The target is a putative thioesterase domain-containing protein from an unclassified Methylophaga, and the sequence used here may be just one domain of it. The site is a stretch of beta strands bordered by loops and a helix, and the binder is a helical miniprotein of 92 residues.

Target sequence: MNLEHELAYIQQHIPITANLGVEIKSFDGNEIIITAPLEENKNLHGTAFGGSQAAIGILTGWALIYLKLKQLGIANDLVIQKSEYDFKKPVTADFTYTCAFPSTEILEAFIQTLKEKGKSRISITAEVESEKGICGVHQGLYVVFLKEK

Starting binder: SAEEARLAAMKKIVASYRRKLRAFGANMEDSDDPDAVEDRARIKRAVELSYQFGETGDRSLIEQIRQIAAGVKNPALQRLFQEMFDLLDAAQ

The predicted pose of the binder on its target:
């Protein structure tokens, strides 16, 4: 899987994601790491804009599921149903999102339900770090609809 | 040093499973079942201890997490904790 090509495809079809300046640092089939630059995401105080932090949180969980289902060859539509972002500290430098599937059991059940019922939901948590440690936590409830290939 | 490298590896493992535990809790259905209520509380306490371990490196916090995990009733949650401990044991 070529992560630069995958990111380019995402940005082409979801154009606002290009403006966030993110890079997909890694994806191993269970965990994704996305980096974000402070410079493109500054607020009036010179720290990271809360809207950008929340948007990249949504994107990170979305990308984890998107890339996993692509790796499995499952054609789908993927949306977020609920998003919550907890701002813990001001972000004063470039920042990094890390998220993973909760467990093998939850992931397998999510996929099985998607295949059997044509629709499935999964909650994903992303932690946000910068030079001063954990700066925020995103919680997303994602909904996936099975598509004919 | 070798000890610093082992501690860093342990902190990485704990941070990874802290994220999984938070997400596991978020995927549990709301329930008045006493076992489910207690398991949610166990996740919350384990996550709190995992943050403290990341900050301090105090290995006694790992033992406290083991004690919490021993009470877990949900089989999938038991396996999640066991995966973490297997990796931590290998990193020792």
């Amino acid at each position: 899987m070529n992560l630069e090509h995958e990111l380019a495809y995402i940005q082409q079809h979801i154009p606002i994601t290009a403006n966030l300046g993110v890079e997909i640092k890694s994806f191993d089939g269970n965990e994704i790491i996305i980096t974000a630059p402070l410079e493109e995401n500054k607020n009036l105080h010179g720290t990271a804009f809360g809207g950008s932090q929340a948007a990249i949180g949504i994107l990170t969980g979305w990308a984890l599921i998107y890339l996993k289902l692509k790796q499995l060859g499952i054609a789908n539509d993927l949306v977020i149903q609920k998003s919550e972002y907890d701002f813990k500290k001001p972000v004063t430098a470039d920042f990094t999102y890390t998220c993973a599937f909760p467990s093998t059991e939850i992931l397998e059940a999510f996929i099985q339900t998607l295949k059997e019922k044509g629709k499935s939901r999964i909650s994903i948590t992303a932690e946000v770090e910068s030079e001063k440690g954990i700066c925020g936590v995103h919680q997303g409830l994602y909904v996936v609809f099975l598509k004919e290939k | 040093s070798a000890e610093e490298a082992r501690l860093a590896a342990m902190k990485k493992i704990v941070a990874s499973y802290r994220r999984k535990l938070r997400a596991f809790g978020a995927n549990m259905e709301d329930s008045d079942d006493p076992d489910a209520v207690e398991d949610r509380a166990r996740i919350k306490r384990a996550v709190e201890l995992s943050y403290q371990f990341g900050e301090t490196g105090d290995r006694s916090l790992i033992e406290q997490i083991r004690q919490i995990a021993a009470g877990v009733k949900n089989p999938a949650l038991q396996r999640l904790f066991q995966e973490m401990f297997d990796l931590l044991d290998a990193a020792q």

The binder's first helix makes most of the starting contacts. Its R18 and R19 form salt bridges with target E127, and R19 also pairs with target E31. Further along, binder R22, A23, F24 and N27 cover a patch made of target P102, I106, S123, T125 and V137. From the second helix, Y51 hydrogen bonds to target E127, while A76 and R79 of the fourth meet target E105.

All structures and outcomes here are computed predictions, untested by experiment. Substitutions always refer to the binder, and each mutant is built on and compared with the running best, initially the starting design.

What does S16H do in the first helix? Predicted affinity increases. Serine hardly reaches target E31, whereas the longer histidine hydrogen bonds to it, a plausible source of the gain. Binder K20 also picks up a hydrogen bond to the backbone of target F101. This mutant becomes the running best.

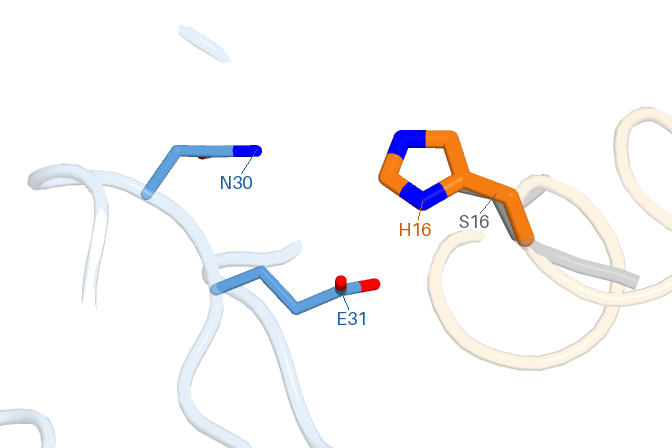
S16H beside target N30 and E31, with the old side chain gray, the new one orange and target residues blue. Throughout, dashed lines are the polar contacts of just the one model drawn; the discussion ignores those that don't recur across predictions.

How does Y51F fare in the second helix? It comes out behind in the prediction and is dropped. The ring still rests against target I134, but without the hydroxyl it loses its hydrogen bond and packing with target E127. Binder R22 gains a salt bridge to that glutamate, which apparently does not compensate in this setting.

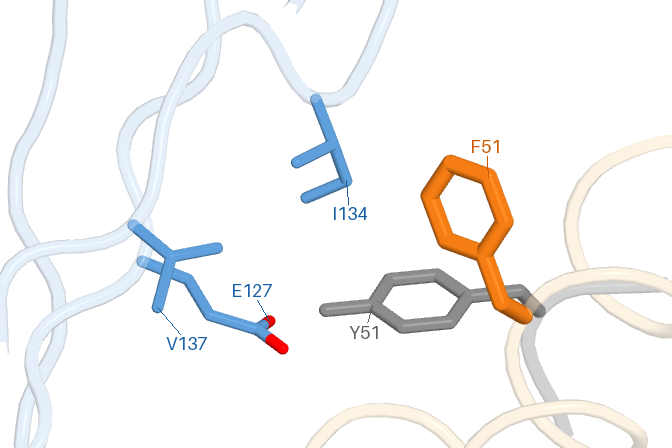
Y51F with target E127, I134 and V137.

What happens with R18F? Predicted affinity decreases sharply, and the binder has no reliable placement on the target. Arginine at this first-helix position forms a salt bridge with target E127. An uncharged ring cannot replace that pairing, which probably explains the loss. R18 stays.

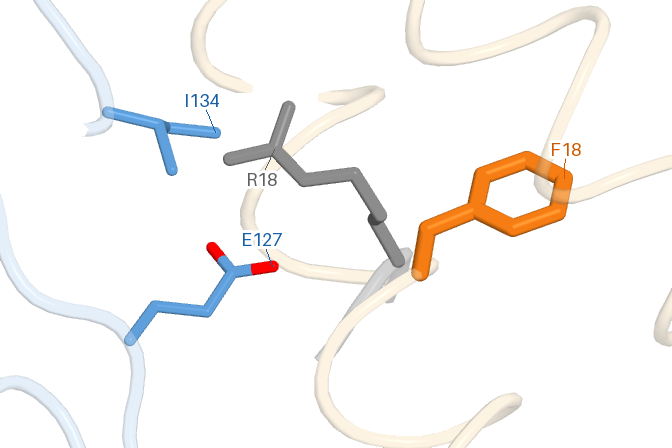
R18F with target E127 and I134.

What about R19Q+A76Y? The pair is predicted to weaken binding greatly and is discarded. Binder R19 bridges target E31 and E127 and lies against T98, while A76 sits against target E105. Glutamine removes the charge and tyrosine may crowd a close contact, but with no dependable model of the complex, neither can be singled out.

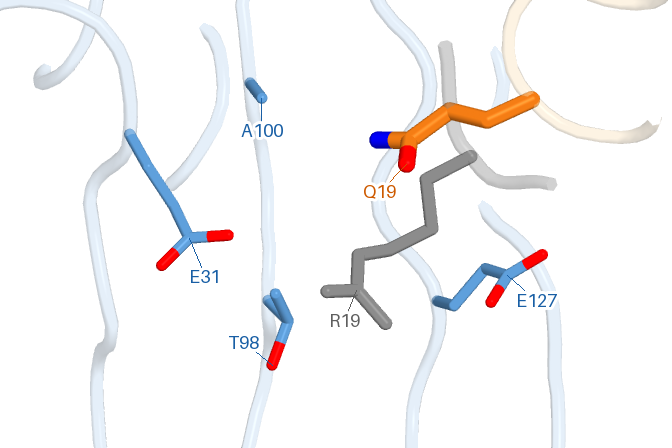
R19Q with target E31, T98, A100 and E127.

How does R18Y compare with the running best? It falls far behind in the prediction, with its position on the target unresolved. Tyrosine can donate a hydrogen bond, yet it fails much as phenylalanine does. This suggests that target E127 needs a positive charge here more than just a polar group.

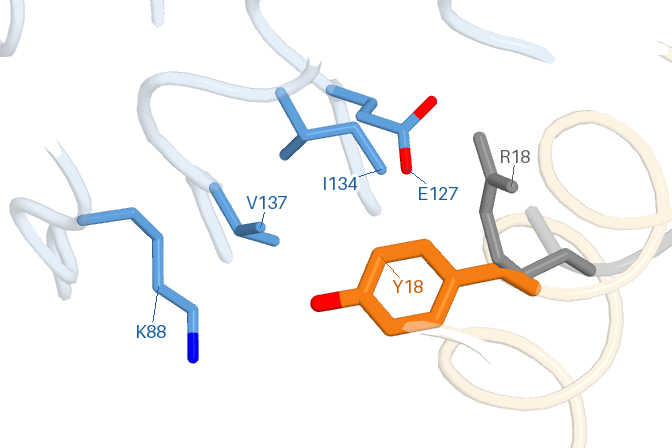
R18Y with target K88, E127, I134 and V137.

What comes of R22H+A26W+L80K? Predicted affinity drops steeply, and no convincing complex emerges. Binder R22 lies across target T125 and V137, A26 grazes target S123 and Q139, and L80, in the fourth helix, just brushes target P102. A shorter side chain at 22, a bulky ring at 26 or a new charge at 80 could each be responsible. None is kept.

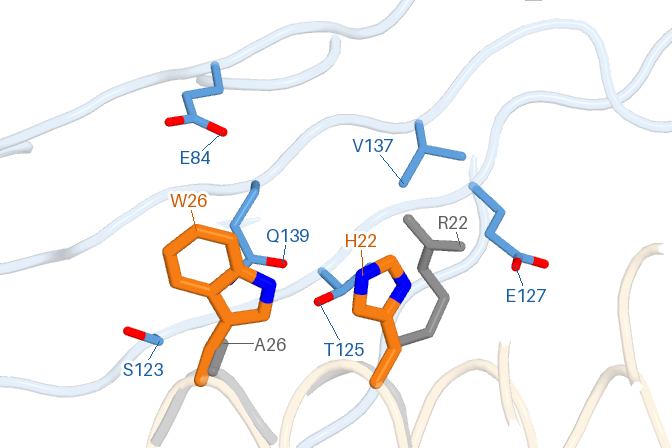
R22H and A26W with target E84, S123, T125, E127, V137 and Q139.

Where does R18E+R22Y+F24Y land? Far behind in the prediction, with no trustworthy binding arrangement. Glutamate at 18 would put a negative charge beside target E127, turning attraction into likely repulsion. The other substitutions alter the packing of binder R22 on target T125 and V137, and of F24 on target S103 and I106. Their separate effects are unknown, and the mutant is set aside.

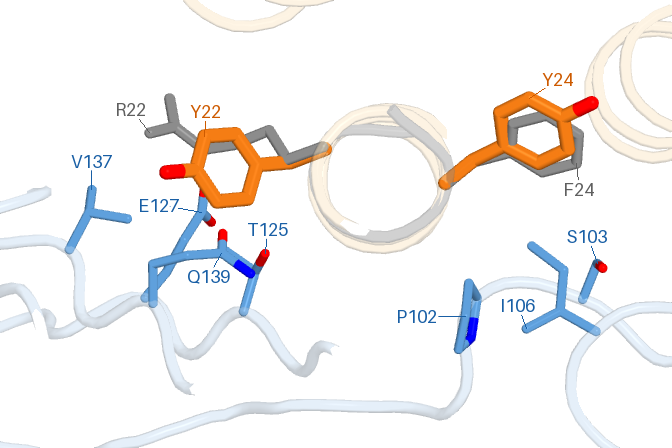
R22Y and F24Y, laid onto the earlier design's pose, with target P102, S103, I106, T125, E127, V137 and Q139.

What is the effect of R18N+F24N+R79M? It is predicted to weaken binding severely and is rejected. The binder gives up the charges that pair R18 with target E127 and R79 with target E105, along with the ring that covers target I106. The model cannot place this mutant with confidence, and any of these losses could contribute.

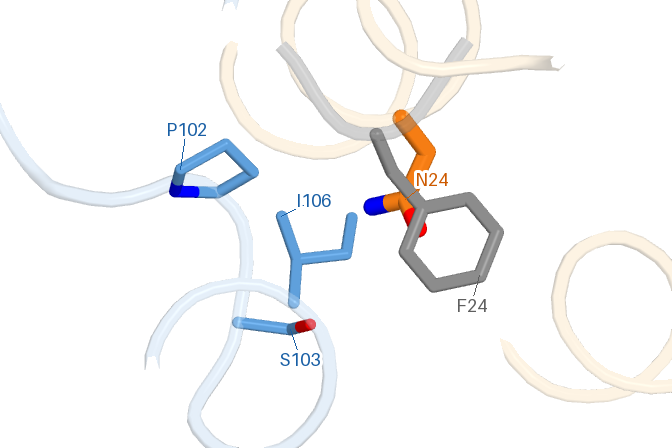
F24N with target P102, S103 and I106.

What does K20S change? Predicted affinity decreases. Lysine extends from the first helix to hydrogen bond with the backbone of target F101 and lean on P102. Serine only skims P102, and binder F24 also loses its contact with target S103. Reaching this loop seems to take a long hydrogen-bond donor, and K20 is retained.

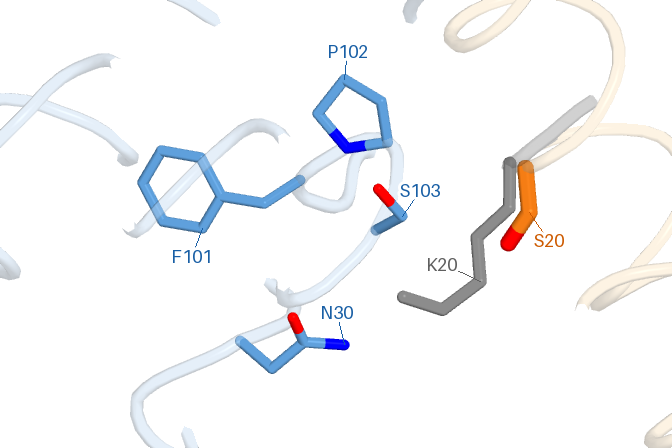
K20S with target N30, F101, P102 and S103.

How does R18I+K20Y+A76E turn out? It comes out well behind in the prediction, by a large margin and without a credible docked structure. Isoleucine cannot pair with target E127, tyrosine replaces the lysine that bonds to the backbone of target F101, and glutamate brings a like charge toward target E105. Each is a possible liability, and none is carried forward.

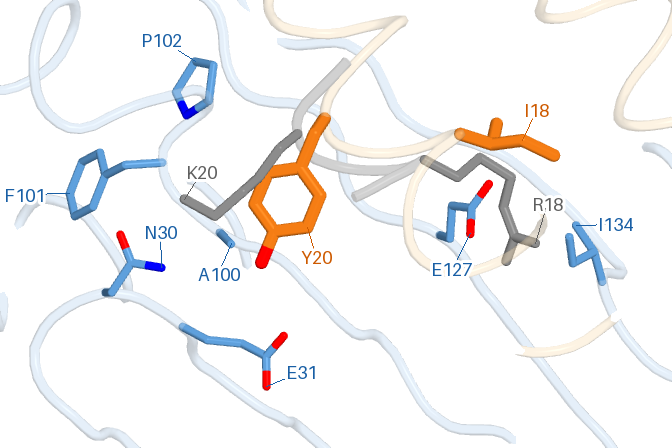
K20Y and R18I with target N30, E31, A100, F101, P102, E127 and I134.

And R18E+R22N? Predicted affinity again decreases greatly, leaving the binding mode uncertain and the running best unchanged. The charge facing target E127 is reversed, and the short asparagine probably covers less of target T125 and V137 than arginine does. The result fits the other changes at 18, though it does not isolate that position.

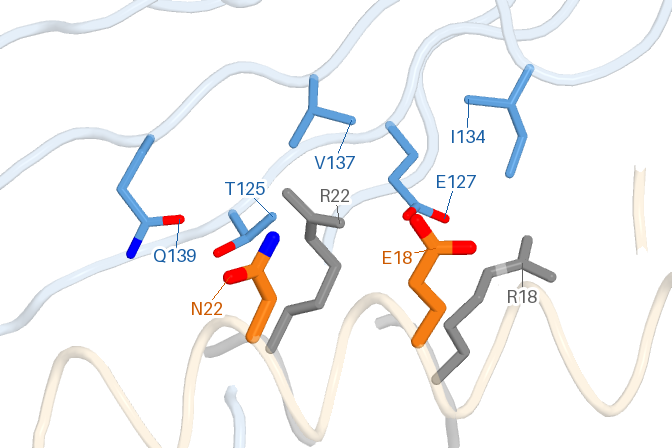
R22N and R18E with target T125, E127, I134, V137 and Q139.

What follows from A23G+Y51L? This mutant comes out far ahead in the prediction and becomes the running best. Both side chains lose contact: glycine only grazes target P102 and T125, while leucine gives up the hydrogen bond to target E127 and hardly meets I134. Binder F24 also leaves target S103. However, binder R22 now packs and forms a salt bridge with target E127, and A26 settles against target Q139.

Removing the methyl group at 23 may let the helix seat differently. Still, the contacts do not readily explain so large a gain, and neither substitution is tested alone.

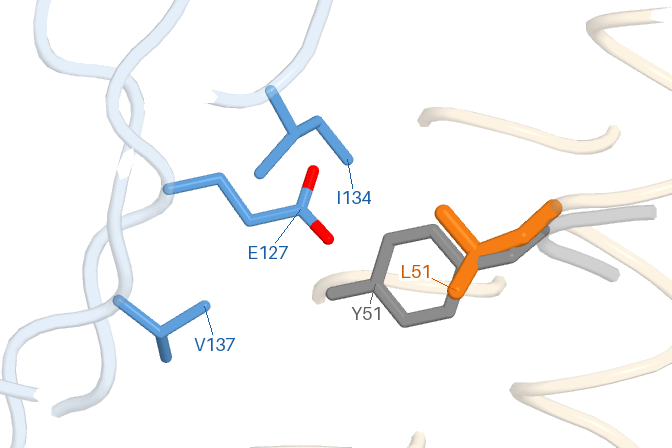
Y51L with target E127, I134 and V137.

How does R18M+R19K+N27Y perform? It is predicted to weaken binding drastically, and no clear pose is found. Methionine removes a charge facing target E127. Lysine keeps the charge at 19 but may span target E31 and E127 less well than arginine. Tyrosine replaces an asparagine that fits against target I106 and bonds to the backbone of S123. The cause cannot be narrowed down, and the mutant is dropped.

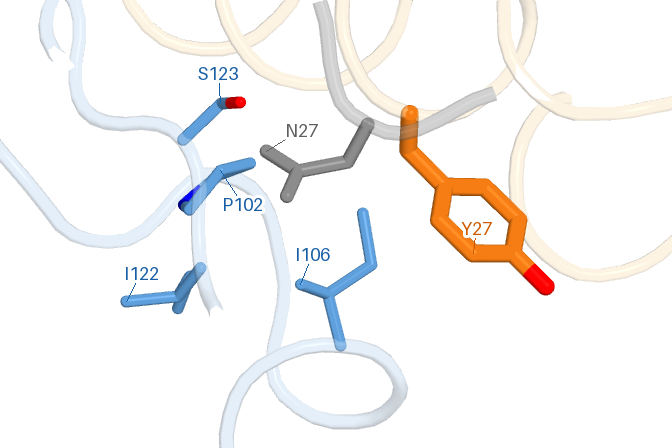
N27Y, laid onto the earlier design's pose, with target P102, I106, I122 and S123.

What does K20R+R22M+L87A bring? Predicted affinity increases, and all three substitutions are kept. Arginine at 20 trades lysine's hydrogen bond to the backbone of target F101 for one to the backbone of P102, and packs against that proline. Methionine at 22 lies on target T125 and E127 but loses the salt bridge and the contact with V137, so a charge there appears dispensable. Binder F24 regains target S103, while A26 slips off Q139. Position 87, in the fourth helix, has no consistent target contact before or after. The gain belongs to the set as a whole.

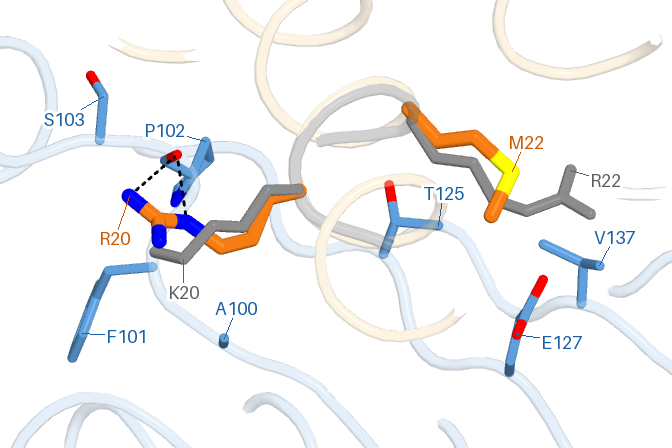
R22M and K20R with target A100, F101, P102, S103, T125, E127 and V137.

What is the result of A26K+L51Y+S60G? The combination is predicted to strengthen binding and becomes the running best. Lysine at 26 reaches past where alanine ends, forming a salt bridge with target E84 and lying along Q139. Restored Y51 again hydrogen bonds to target E127 and packs against I134. Position 60, in the third helix, makes no lasting contact with the target either way. Binder M22 also gains target V137, and the backbone of G23 hydrogen bonds to target T125. Several of these changes may help.

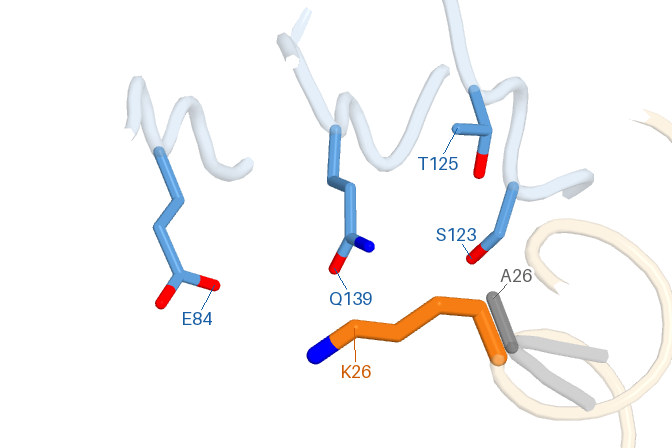
A26K with target E84, S123, T125 and Q139.

Where does N27E+E55I+L80F stand? It trails far behind in the prediction and is not kept. Glutamate preserves asparagine's contacts with target I106 and S123 and even adds a hydrogen bond to S123. Isoleucine at 55, in the second helix, loses a faint contact with target K89, and position 80 still only brushes target P102. Meanwhile, binder M22 leaves target V137 and G23 loses its bond to T125. A charge beside hydrophobic I106 may be costly, but these modest contact changes leave the size of the drop unexplained.

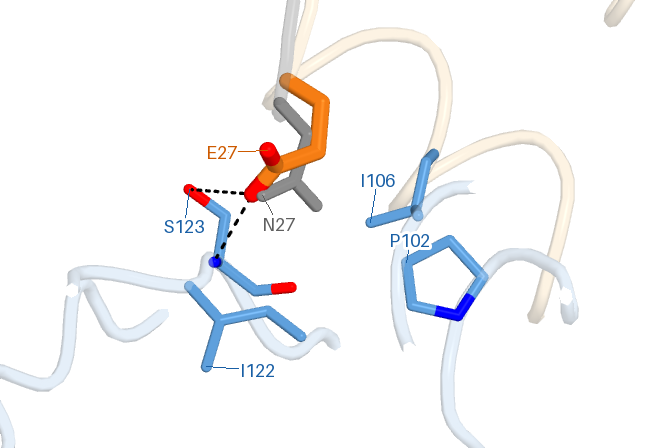
N27E with target P102, I106, I122 and S123.

What happens with K26G? Predicted affinity decreases, so lysine stays. Glycine loses the salt bridge to target E84 and the packing on Q139, and binder F24 loses target S103. This lone substitution supports a contribution from K26, although glycine may also loosen the helix.

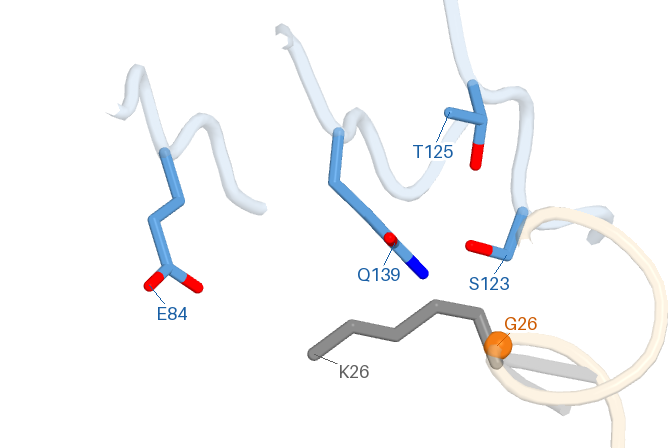
K26G with target E84, S123, T125 and Q139.

What does F24I do? It is predicted to weaken binding greatly and is discarded. Isoleucine still meets target I106 but touches P102 in place of S103. The backbone bond from binder G23 to target T125 disappears, and a new salt bridge between binder E55 and target K89 does not make up the loss. The branched side chain may seat the helix less well than the flat ring does.

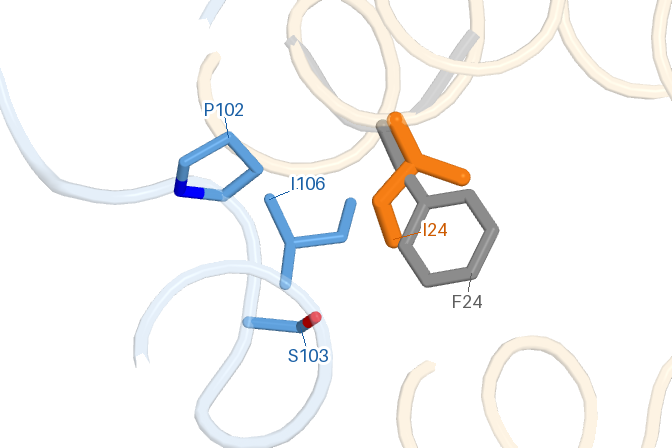
F24I with target P102, S103 and I106.

The best design overall is the one produced by A26K+L51Y+S60G. It comes out far ahead of the start in the prediction, with a confidently modelled interface. It carries S16H+K20R+R22M+A23G+A26K+S60G+L87A, and position 51 is back to its original tyrosine.

Final binder: SAEEARLAAMKKIVAHYRRRLMGFGKNMEDSDDPDAVEDRARIKRAVELSYQFGETGDRGLIEQIRQIAAGVKNPALQRLFQEMFDALDAAQ

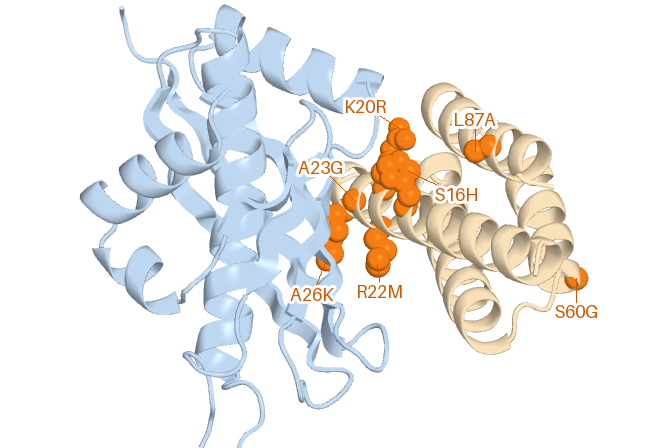
The whole final complex, with the target pale blue, the binder pale orange and side chains that differ from the start as orange spheres.

The predictions favor a binder whose first helix meets the target's glutamates with positive charges and hydrogen-bond donors. Binder R18 against target E127 has the strongest support, since every mutant that replaces it falls far behind. Binder H16 suits target E31 and K26 suits target E84. R19, between target E31 and E127, and R79, facing target E105, also belong to this pattern, though neither is tested alone.

Elsewhere, the predictions favor a long donor at binder position 20 for the target backbone at F101 and P102, and phenylalanine at 24 over target S103 and I106. The best design also has methionine at 22 across target T125 and V137, glycine at 23 close to T125, and asparagine at 27 beside target S123, all supported only in combination. At 51, tyrosine is preferred to phenylalanine, although leucine is tolerated alongside G23.

The changes to avoid, according to these predictions, are removing or reversing the charge at 18, cutting back the side chains at 20 or 26, and trading the ring at 24 for a branched side chain.